Shaping a small helical binder for a Notoacmeibacter response regulator

The target is a response regulator from Notoacmeibacter, possibly just one domain of the full protein. Its site centers on a helix that offers the nonpolar M16, L17, A19 and M20 alongside the acidic D21, E23 and E24 and the polar S25 and S28. Nearby are K35 and V36 on a strand and R38 in a loop.

Target sequence: MMTFLFKNILIVEDEMLIAMDAEESLESAGHGVVKVARTVSEALSILREQVVDAALLDFNLPDGTSIPIARWLEEHGVPYAIVTSQSPRHLFRENLPRSPIYQKPSDYAAIAQDLARAA

The starting design, a 73-residue minibinder: MMSEKELEKKLKELKEKHKGKLSSVLLELFELAVENGAVEKFKEFLNSPGAYEIIKEAAKNGNVEEFFKEIFQ

The predicted pose of the binder on its target:
Amino acid sequence: MMTFLFKNILIVEDEMLIAMDAEESLESAGHGVVKVARTVSEALSILREQVVDAALLDFNLPDGTSIPIARWLEEHGVPYAIVTSQSPRHLFRENLPRSPIYQKPSDYAAIAQDLARAA
Amino acid sequence: MMSEKELEKKLKELKEKHKGKLSSVLLELFELAVENGAVEKFKEFLNSPGAYEIIKEAAKNGNVEEFFKEIFQ
């Protein structure tokens, strides 16, 4: 059975070891990672310049929350998930996008698979 | 900032989990930093802008010792 694979995943994560774990997990599962962004502004710049077919977003970044990134992705029909160290209860009160929310530590390949199934 | 021991543990765990080029290069750079008394510089490198891309270039080119000398010496 063939599994749908994303070719241009954007990872938005400011901790280098977590970003490396995510990229290597996704690539081991057969997905492509186009870029790793560490800030909201970097992520938005990448989204304007490169093709992205899925995104995995940390919620808290050095320059704000990932909400502006999530809004952009929703407007452009790009599937995404939020992966956070915070309790989902706290994120619910922040008027979060309707994306899936996963709590760290997380299995990034499994998240990508979930996104592929829902798309 | 993580202690040297905590960092060693995390890097070894990452290497064992993935056995990938990136995690292997990062562990090798850490080991070189330990051998050369440069662990504090290695920690600063991990937090620096562009560090991730530098690790990816080192993994692509296979010149880990050369990158170590350019970055930490």

Nothing here was tested in a laboratory: all structures and outcomes are computed. Each step changes the working design, meaning the best one so far, and is compared with it. Changes always name binder residues.

Problem: Binder P49 sits in a loop and only grazes target R38. Does P49A strengthen the binder's hold?

Solution: No, predicted binding stays roughly where it was, and the change is set aside. Alanine brushes R38 just as lightly, so the proline ring seems to add little here.

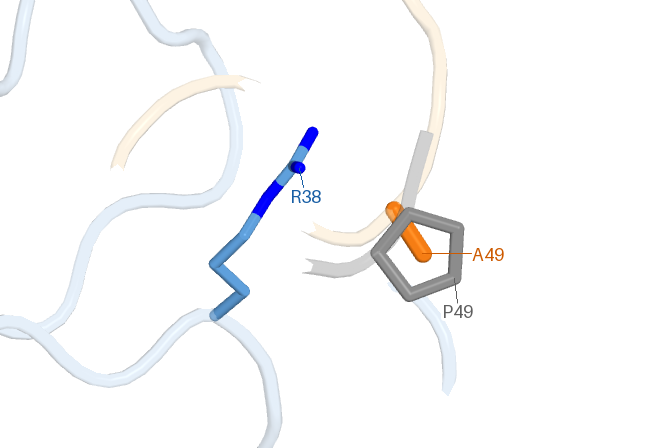
P49A beside target R38, with the old side chain in gray, the new one in orange and the target in blue. Only one of the repeated predictions is pictured each time, with dashes for its possible hydrogen bonds; only those that persist from model to model count as bonds in the text.

Problem: Binder Y52, in helix 4, rests on target M16, A19, M20, E23 and V36 and hydrogen-bonds to E23. Should Y52L be considered a downgrade?

Solution: No, it is predicted to be a lateral move, and tyrosine stays. Leucine keeps M16, M20 and V36 but gives up A19 and E23. Covering the nonpolar patch probably matters more than the hydrogen bond.

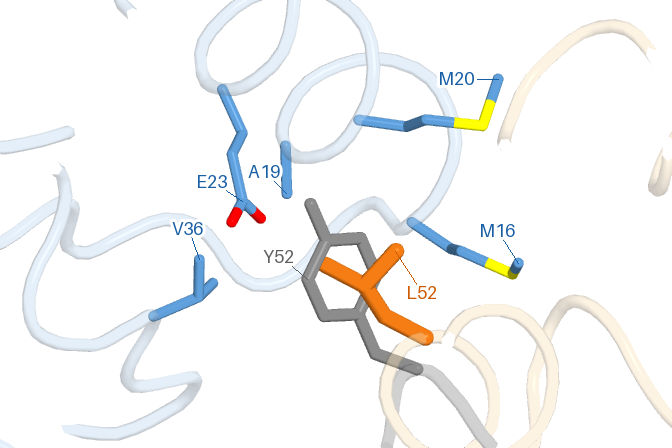
Y52L with target M16, A19, M20, E23 and V36.

Problem: Binder H18, in helix 1, hydrogen-bonds to target D21 and lies against E24 and S25. Binder L22, in helix 2, touches target M20 and E24, bonding to E24 through its backbone. What happens to affinity with H18R/L22R?

Solution: Predicted affinity falls, and the pair is dropped. The variant cannot be placed reliably on the target. Arginines might seem suited to an acidic surface, but their length may fit poorly, and one replaces a nonpolar partner of M20. Either could be responsible.

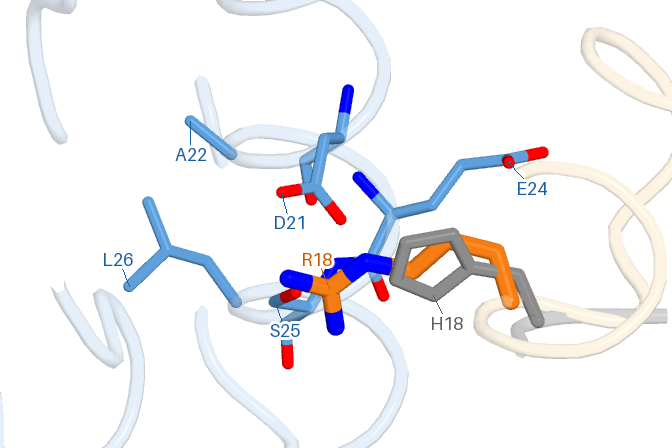
H18R, laid onto the earlier design's pose, with target D21, A22, E24, S25 and L26.

Problem: Binder K56, in helix 4, forms a salt bridge with target E23. Does K56P make a better, worse or equivalent binder?

Solution: A worse one, by prediction, with no dependable bound arrangement. Proline removes the positive charge and lacks the backbone NH that a helix relies on, so both the bridge and the helix may suffer. Lysine stays.

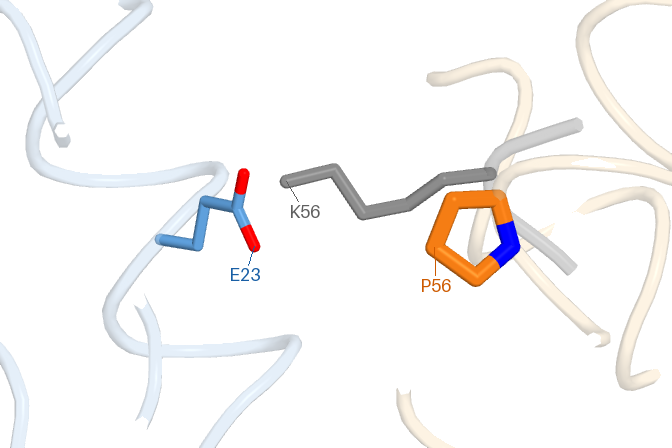
K56P with target E23.

Problem: Binder L14, in helix 1, leans on target L17 and D21. Does L14G tighten the grip?

Solution: No, modelled binding gets weaker, and leucine is kept. The variant's position is uncertain. Glycine has no side chain to cover L17 and tends to loosen helices, either of which could account for the loss.

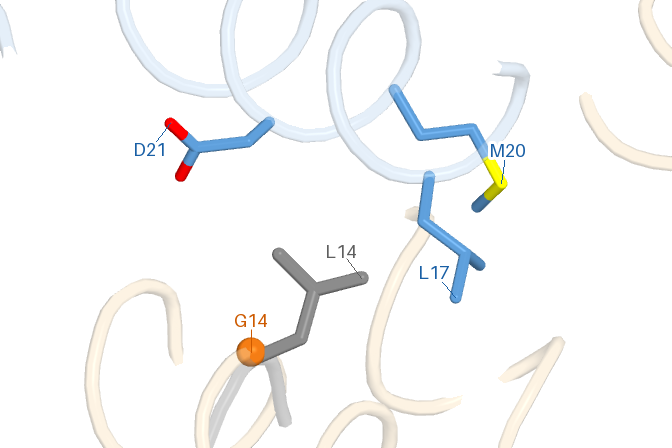
L14G with target L17, M20 and D21.

Problem: Binder H18 bonds to target D21, while binder S23, in helix 2, hydrogen-bonds to target E24 through both backbone and side chain. Would H18Y/S23H be a downgrade?

Solution: Yes, a large predicted downgrade, and it is discarded. No trustworthy complex emerges. Larger rings may crowd this polar area and displace E24 from its hydrogen bonds, though the two changes cannot be judged separately.

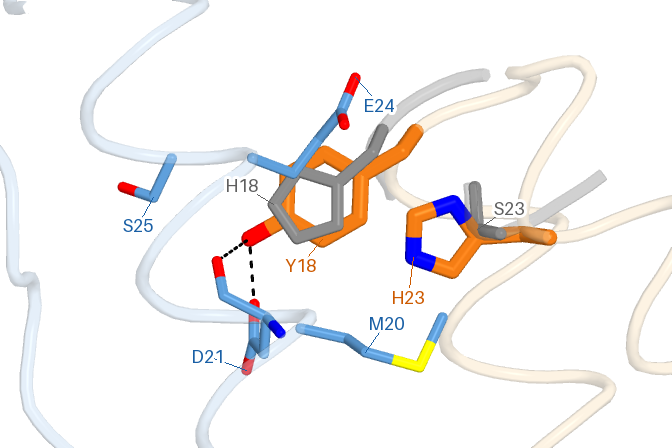
H18Y/S23H with target M20, D21, E24 and S25.

Problem: Binder Y52 still covers the patch around target M16, M20 and V36 and bonds to E23. How does affinity respond to Y52I?

Solution: Computed affinity holds steady, so the working design is unchanged. Isoleucine touches M16, A19, M20 and V36, and although it loses E23, binder L22 now reaches that residue. As with leucine, a sizable nonpolar side chain appears to be enough.

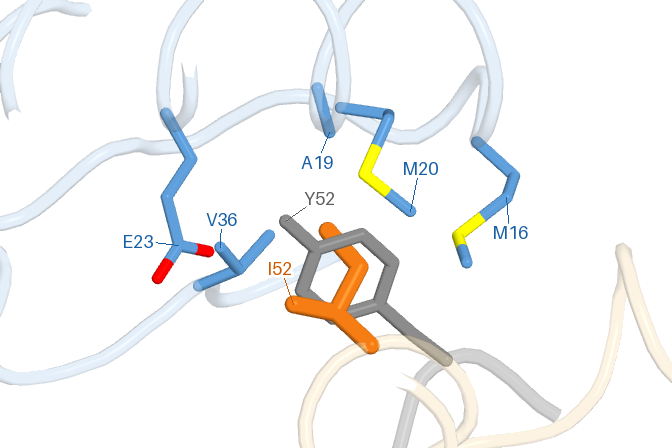
Y52I with target M16, A19, M20, E23 and V36.

Problem: Binder L26, in helix 2, sits against target M20, which binder Y52 also covers. Is the L26Q/Y52F variant better, worse or equivalent?

Solution: It is predicted to be worse, lacks a reliable placement and is not kept. Since position 52 tolerates two other side chains without a hydroxyl, suspicion falls on the polar glutamine facing methionine. That remains an inference, as neither change is tried alone.

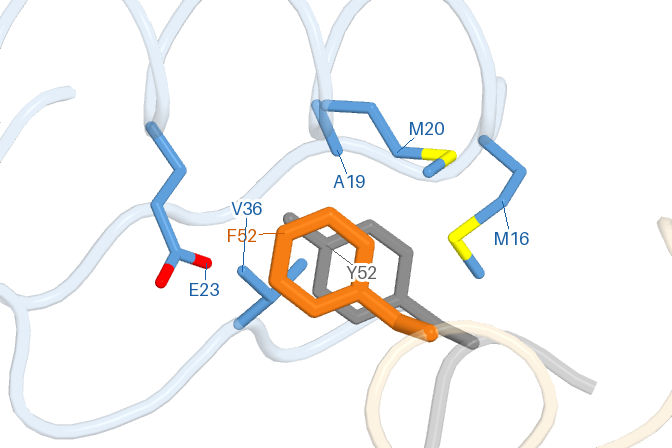
Y52F with target M16, A19, M20, E23 and V36.

Problem: In helix 4, binder E53 has no lasting contact with the target, and binder I55 touches target M16. Does E53D/I55V strengthen the hold?

Solution: Yes, it strengthens predicted binding, and both changes enter the working design. D53 forms a salt bridge with target K35, V55 still touches M16, and binder L22 gains contact with target E23. The shorter acid may present its charge better, and the smaller valine may let the surfaces settle together. The credit belongs to the pair.

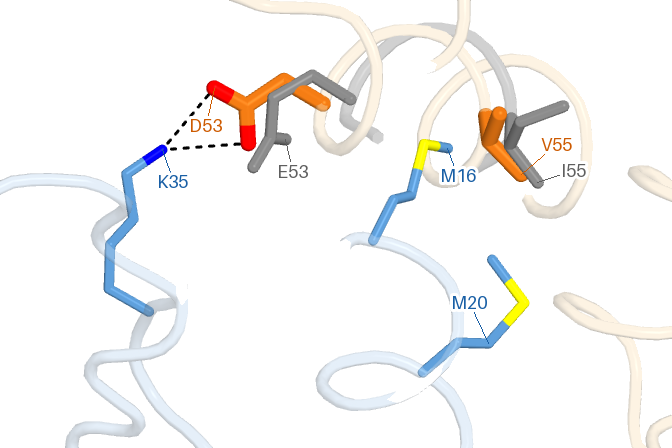
E53D/I55V with target M16, M20 and K35.

Problem: Binder H18 bonds to target D21, binder P49 skims target R38, and binder A51, in helix 4, rests on target M16. Should H18N/P49A/A51G count as a downgrade?

Solution: No, it is a predicted upgrade, and all three changes are carried forward. N18 leaves D21, lies against E24 and hydrogen-bonds to target S25. A49 still skims R38, G51 only just reaches M16, and binder V55 shifts from M16 to M20. Smaller side chains may allow a better seating. P49A made little difference earlier, which points toward the other two changes without proving either.

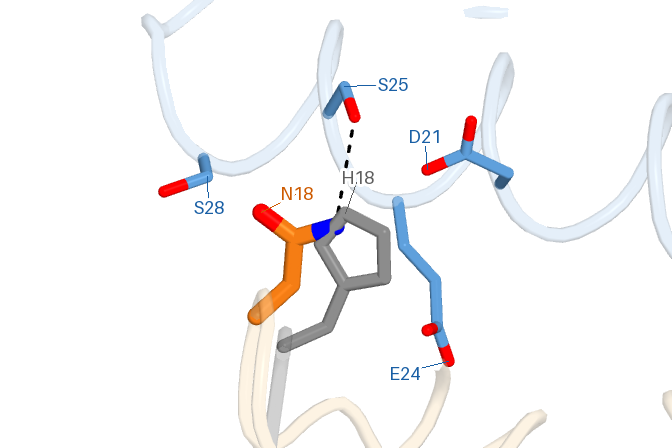
H18N with target D21, E24, S25 and S28.

Problem: Binder M1, at the start of the chain, makes no steady contact with the target. What happens to affinity when M1S is introduced?

Solution: Predicted affinity rises, and serine joins the working design. It makes no steady contact either, so the contacts do not explain the gain.

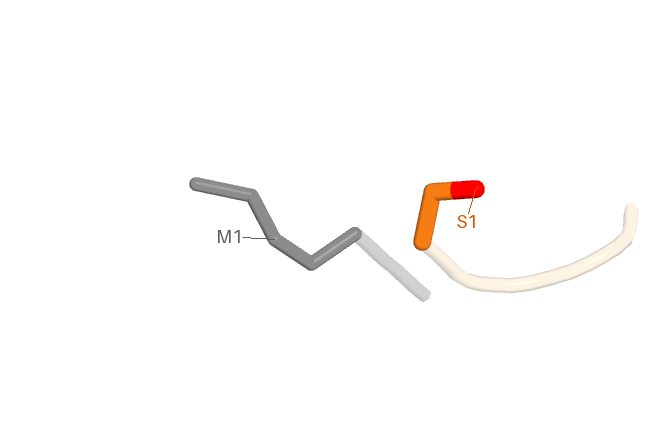
M1S, with no target residue close enough to be drawn.

Problem: Binder L11, in helix 1, lies against target L17, and binder L46, in helix 3, now only brushes target M16 and L17. Is L11V/L46A better, worse or equivalent?

Solution: Far worse in the prediction, so both leucines stay. The complex cannot be modelled with confidence. Shrinking both may uncover the target's nonpolar patch or weaken the binder's own core, and the share of each change is unknown.

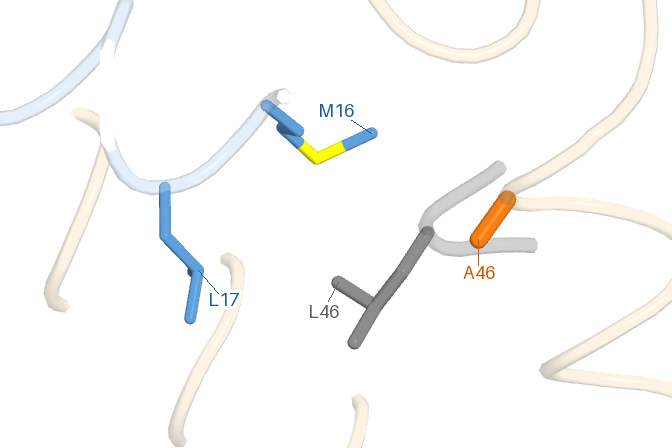
L46A, laid onto the earlier design's pose, with target M16 and L17.

Problem: Binder L26 now touches target M16 and M20, and binder V55 touches M20. Does L26I/V55Y improve the binder's hold?

Solution: No, computed binding gets weaker, and the pair is left behind. Both new residues touch M20, but position 26 loses M16. Binder L22 loses target E23, and binder Y52 loses a hydrogen bond it had acquired to the backbone of target A19. Binder N18 gains a bond to target D21 and binder L46 settles on target L17, apparently without making up the difference. The altered shapes around M20 may shift the whole fit.

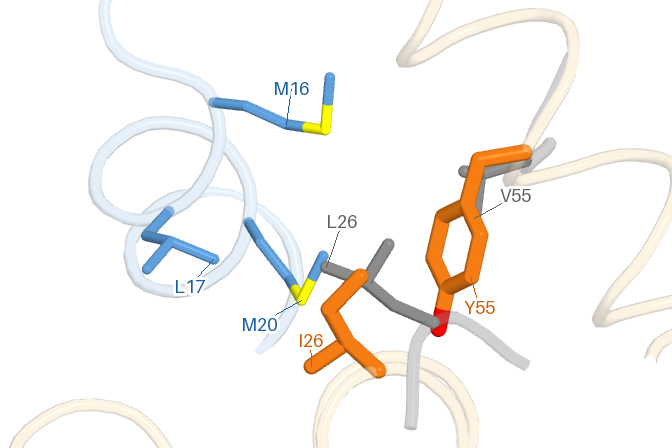
L26I/V55Y with target M16, L17 and M20.

Problem: Binder Y52 covers target M16, A19, M20 and V36, bonding to the A19 backbone and to E23, while binder K56 pairs with E23. Is Y52E/K56A a downgrade?

Solution: Yes, a large one by prediction, and it is not adopted. The variant has no convincing bound position. It would put a negative charge on a nonpolar patch beside an acid while removing that acid's positive partner, a plausible double cost.

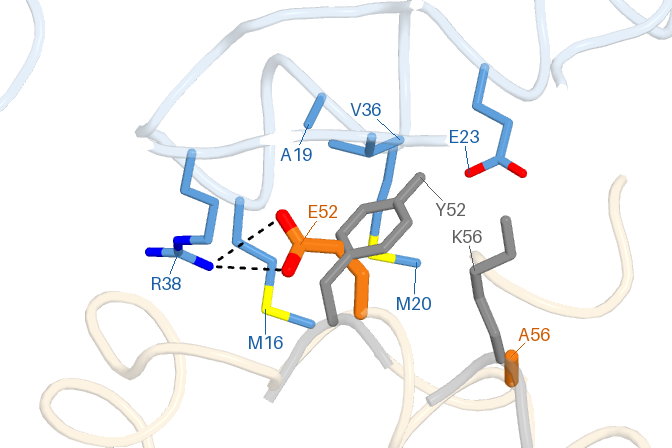
Y52E/K56A with target M16, A19, M20, E23, V36 and R38.

Problem: Binder G20, in a loop, makes only glancing contact with target E24, and binder V55 sits on target M20. Where does affinity go with G20D/V55M?

Solution: Predicted affinity falls sharply, and the working design stands. With no reliable complex to inspect, the reasons are tentative. Aspartate may repel E24 or strain a turn that suits glycine, and methionine may be too long for position 55.

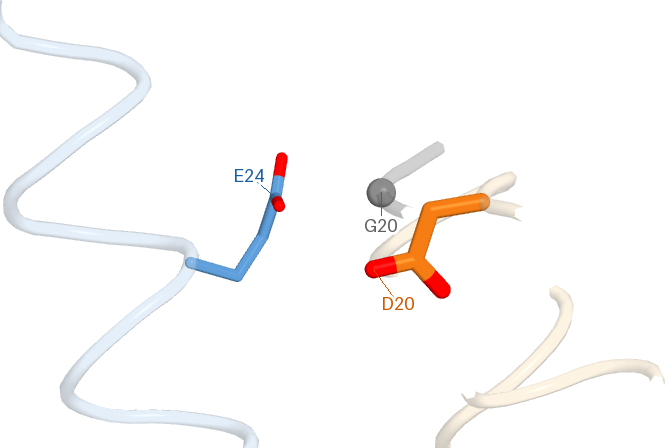
G20D with target E24.

Problem: Binder S48, in a loop, lightly touches target R38. Does S48K give a better, worse or equivalent binder?

Solution: A much worse binder is predicted, so serine stays. Lysine also just grazes R38, but contacts shift elsewhere. Binder Y52 gains packing against target E23 yet loses its bond to the A19 backbone, binder L22 loses E23, and binder V55 loses target M20. Repulsion between lysine and arginine may nudge the binder out of place.

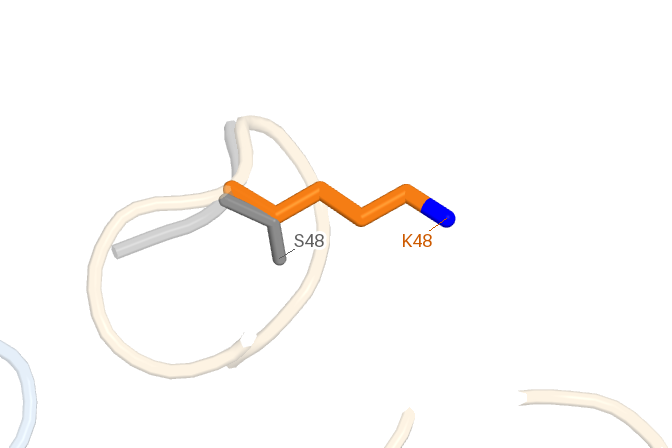
S48K, with no target residue close enough to be drawn.

The best design overall carries M1S/H18N/P49A/A51G/E53D/I55V. It is predicted to bind far better than the start, and its interface is modelled with confidence.

Final sequence: SMSEKELEKKLKELKEKNKGKLSSVLLELFELAVENGAVEKFKEFLNSAGGYDIVKEAAKNGNVEEFFKEIFQ

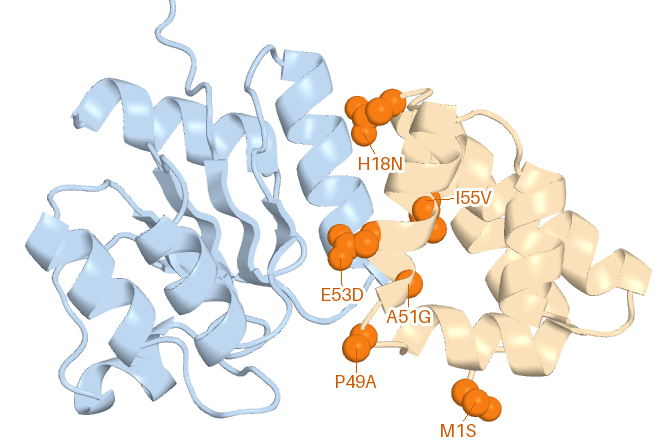
The whole final complex, with the target in pale blue, the binder in pale orange and side chains that differ from the start as orange spheres.

For this target, the predictions favor nonpolar cover over M16, L17, A19, M20 and V36. Binder leucines at 11, 14, 22 and 26 supply much of it, with a compact valine at 55 and a sizable hydrophobic residue at 52, where tyrosine, leucine and isoleucine performed alike in the starting design.

Around that patch, they favor well-matched polar partners: binder K17 for target D21, binder N18 for target S25, binder S23 and the L22 backbone for target E24, binder K56 for target E23, and binder D53 for target K35. The backbone of binder N47 bonds to target R38.

The predictions argue against glycine at binder position 14, proline at 56 and lysine at 48. More tentatively, since these changes came in pairs, they also discourage bulky replacements at 18, 23 and 55, an acid at 20, smaller side chains at 11 and 46, and polar or charged residues where 22, 26 and 52 meet the target's methionines.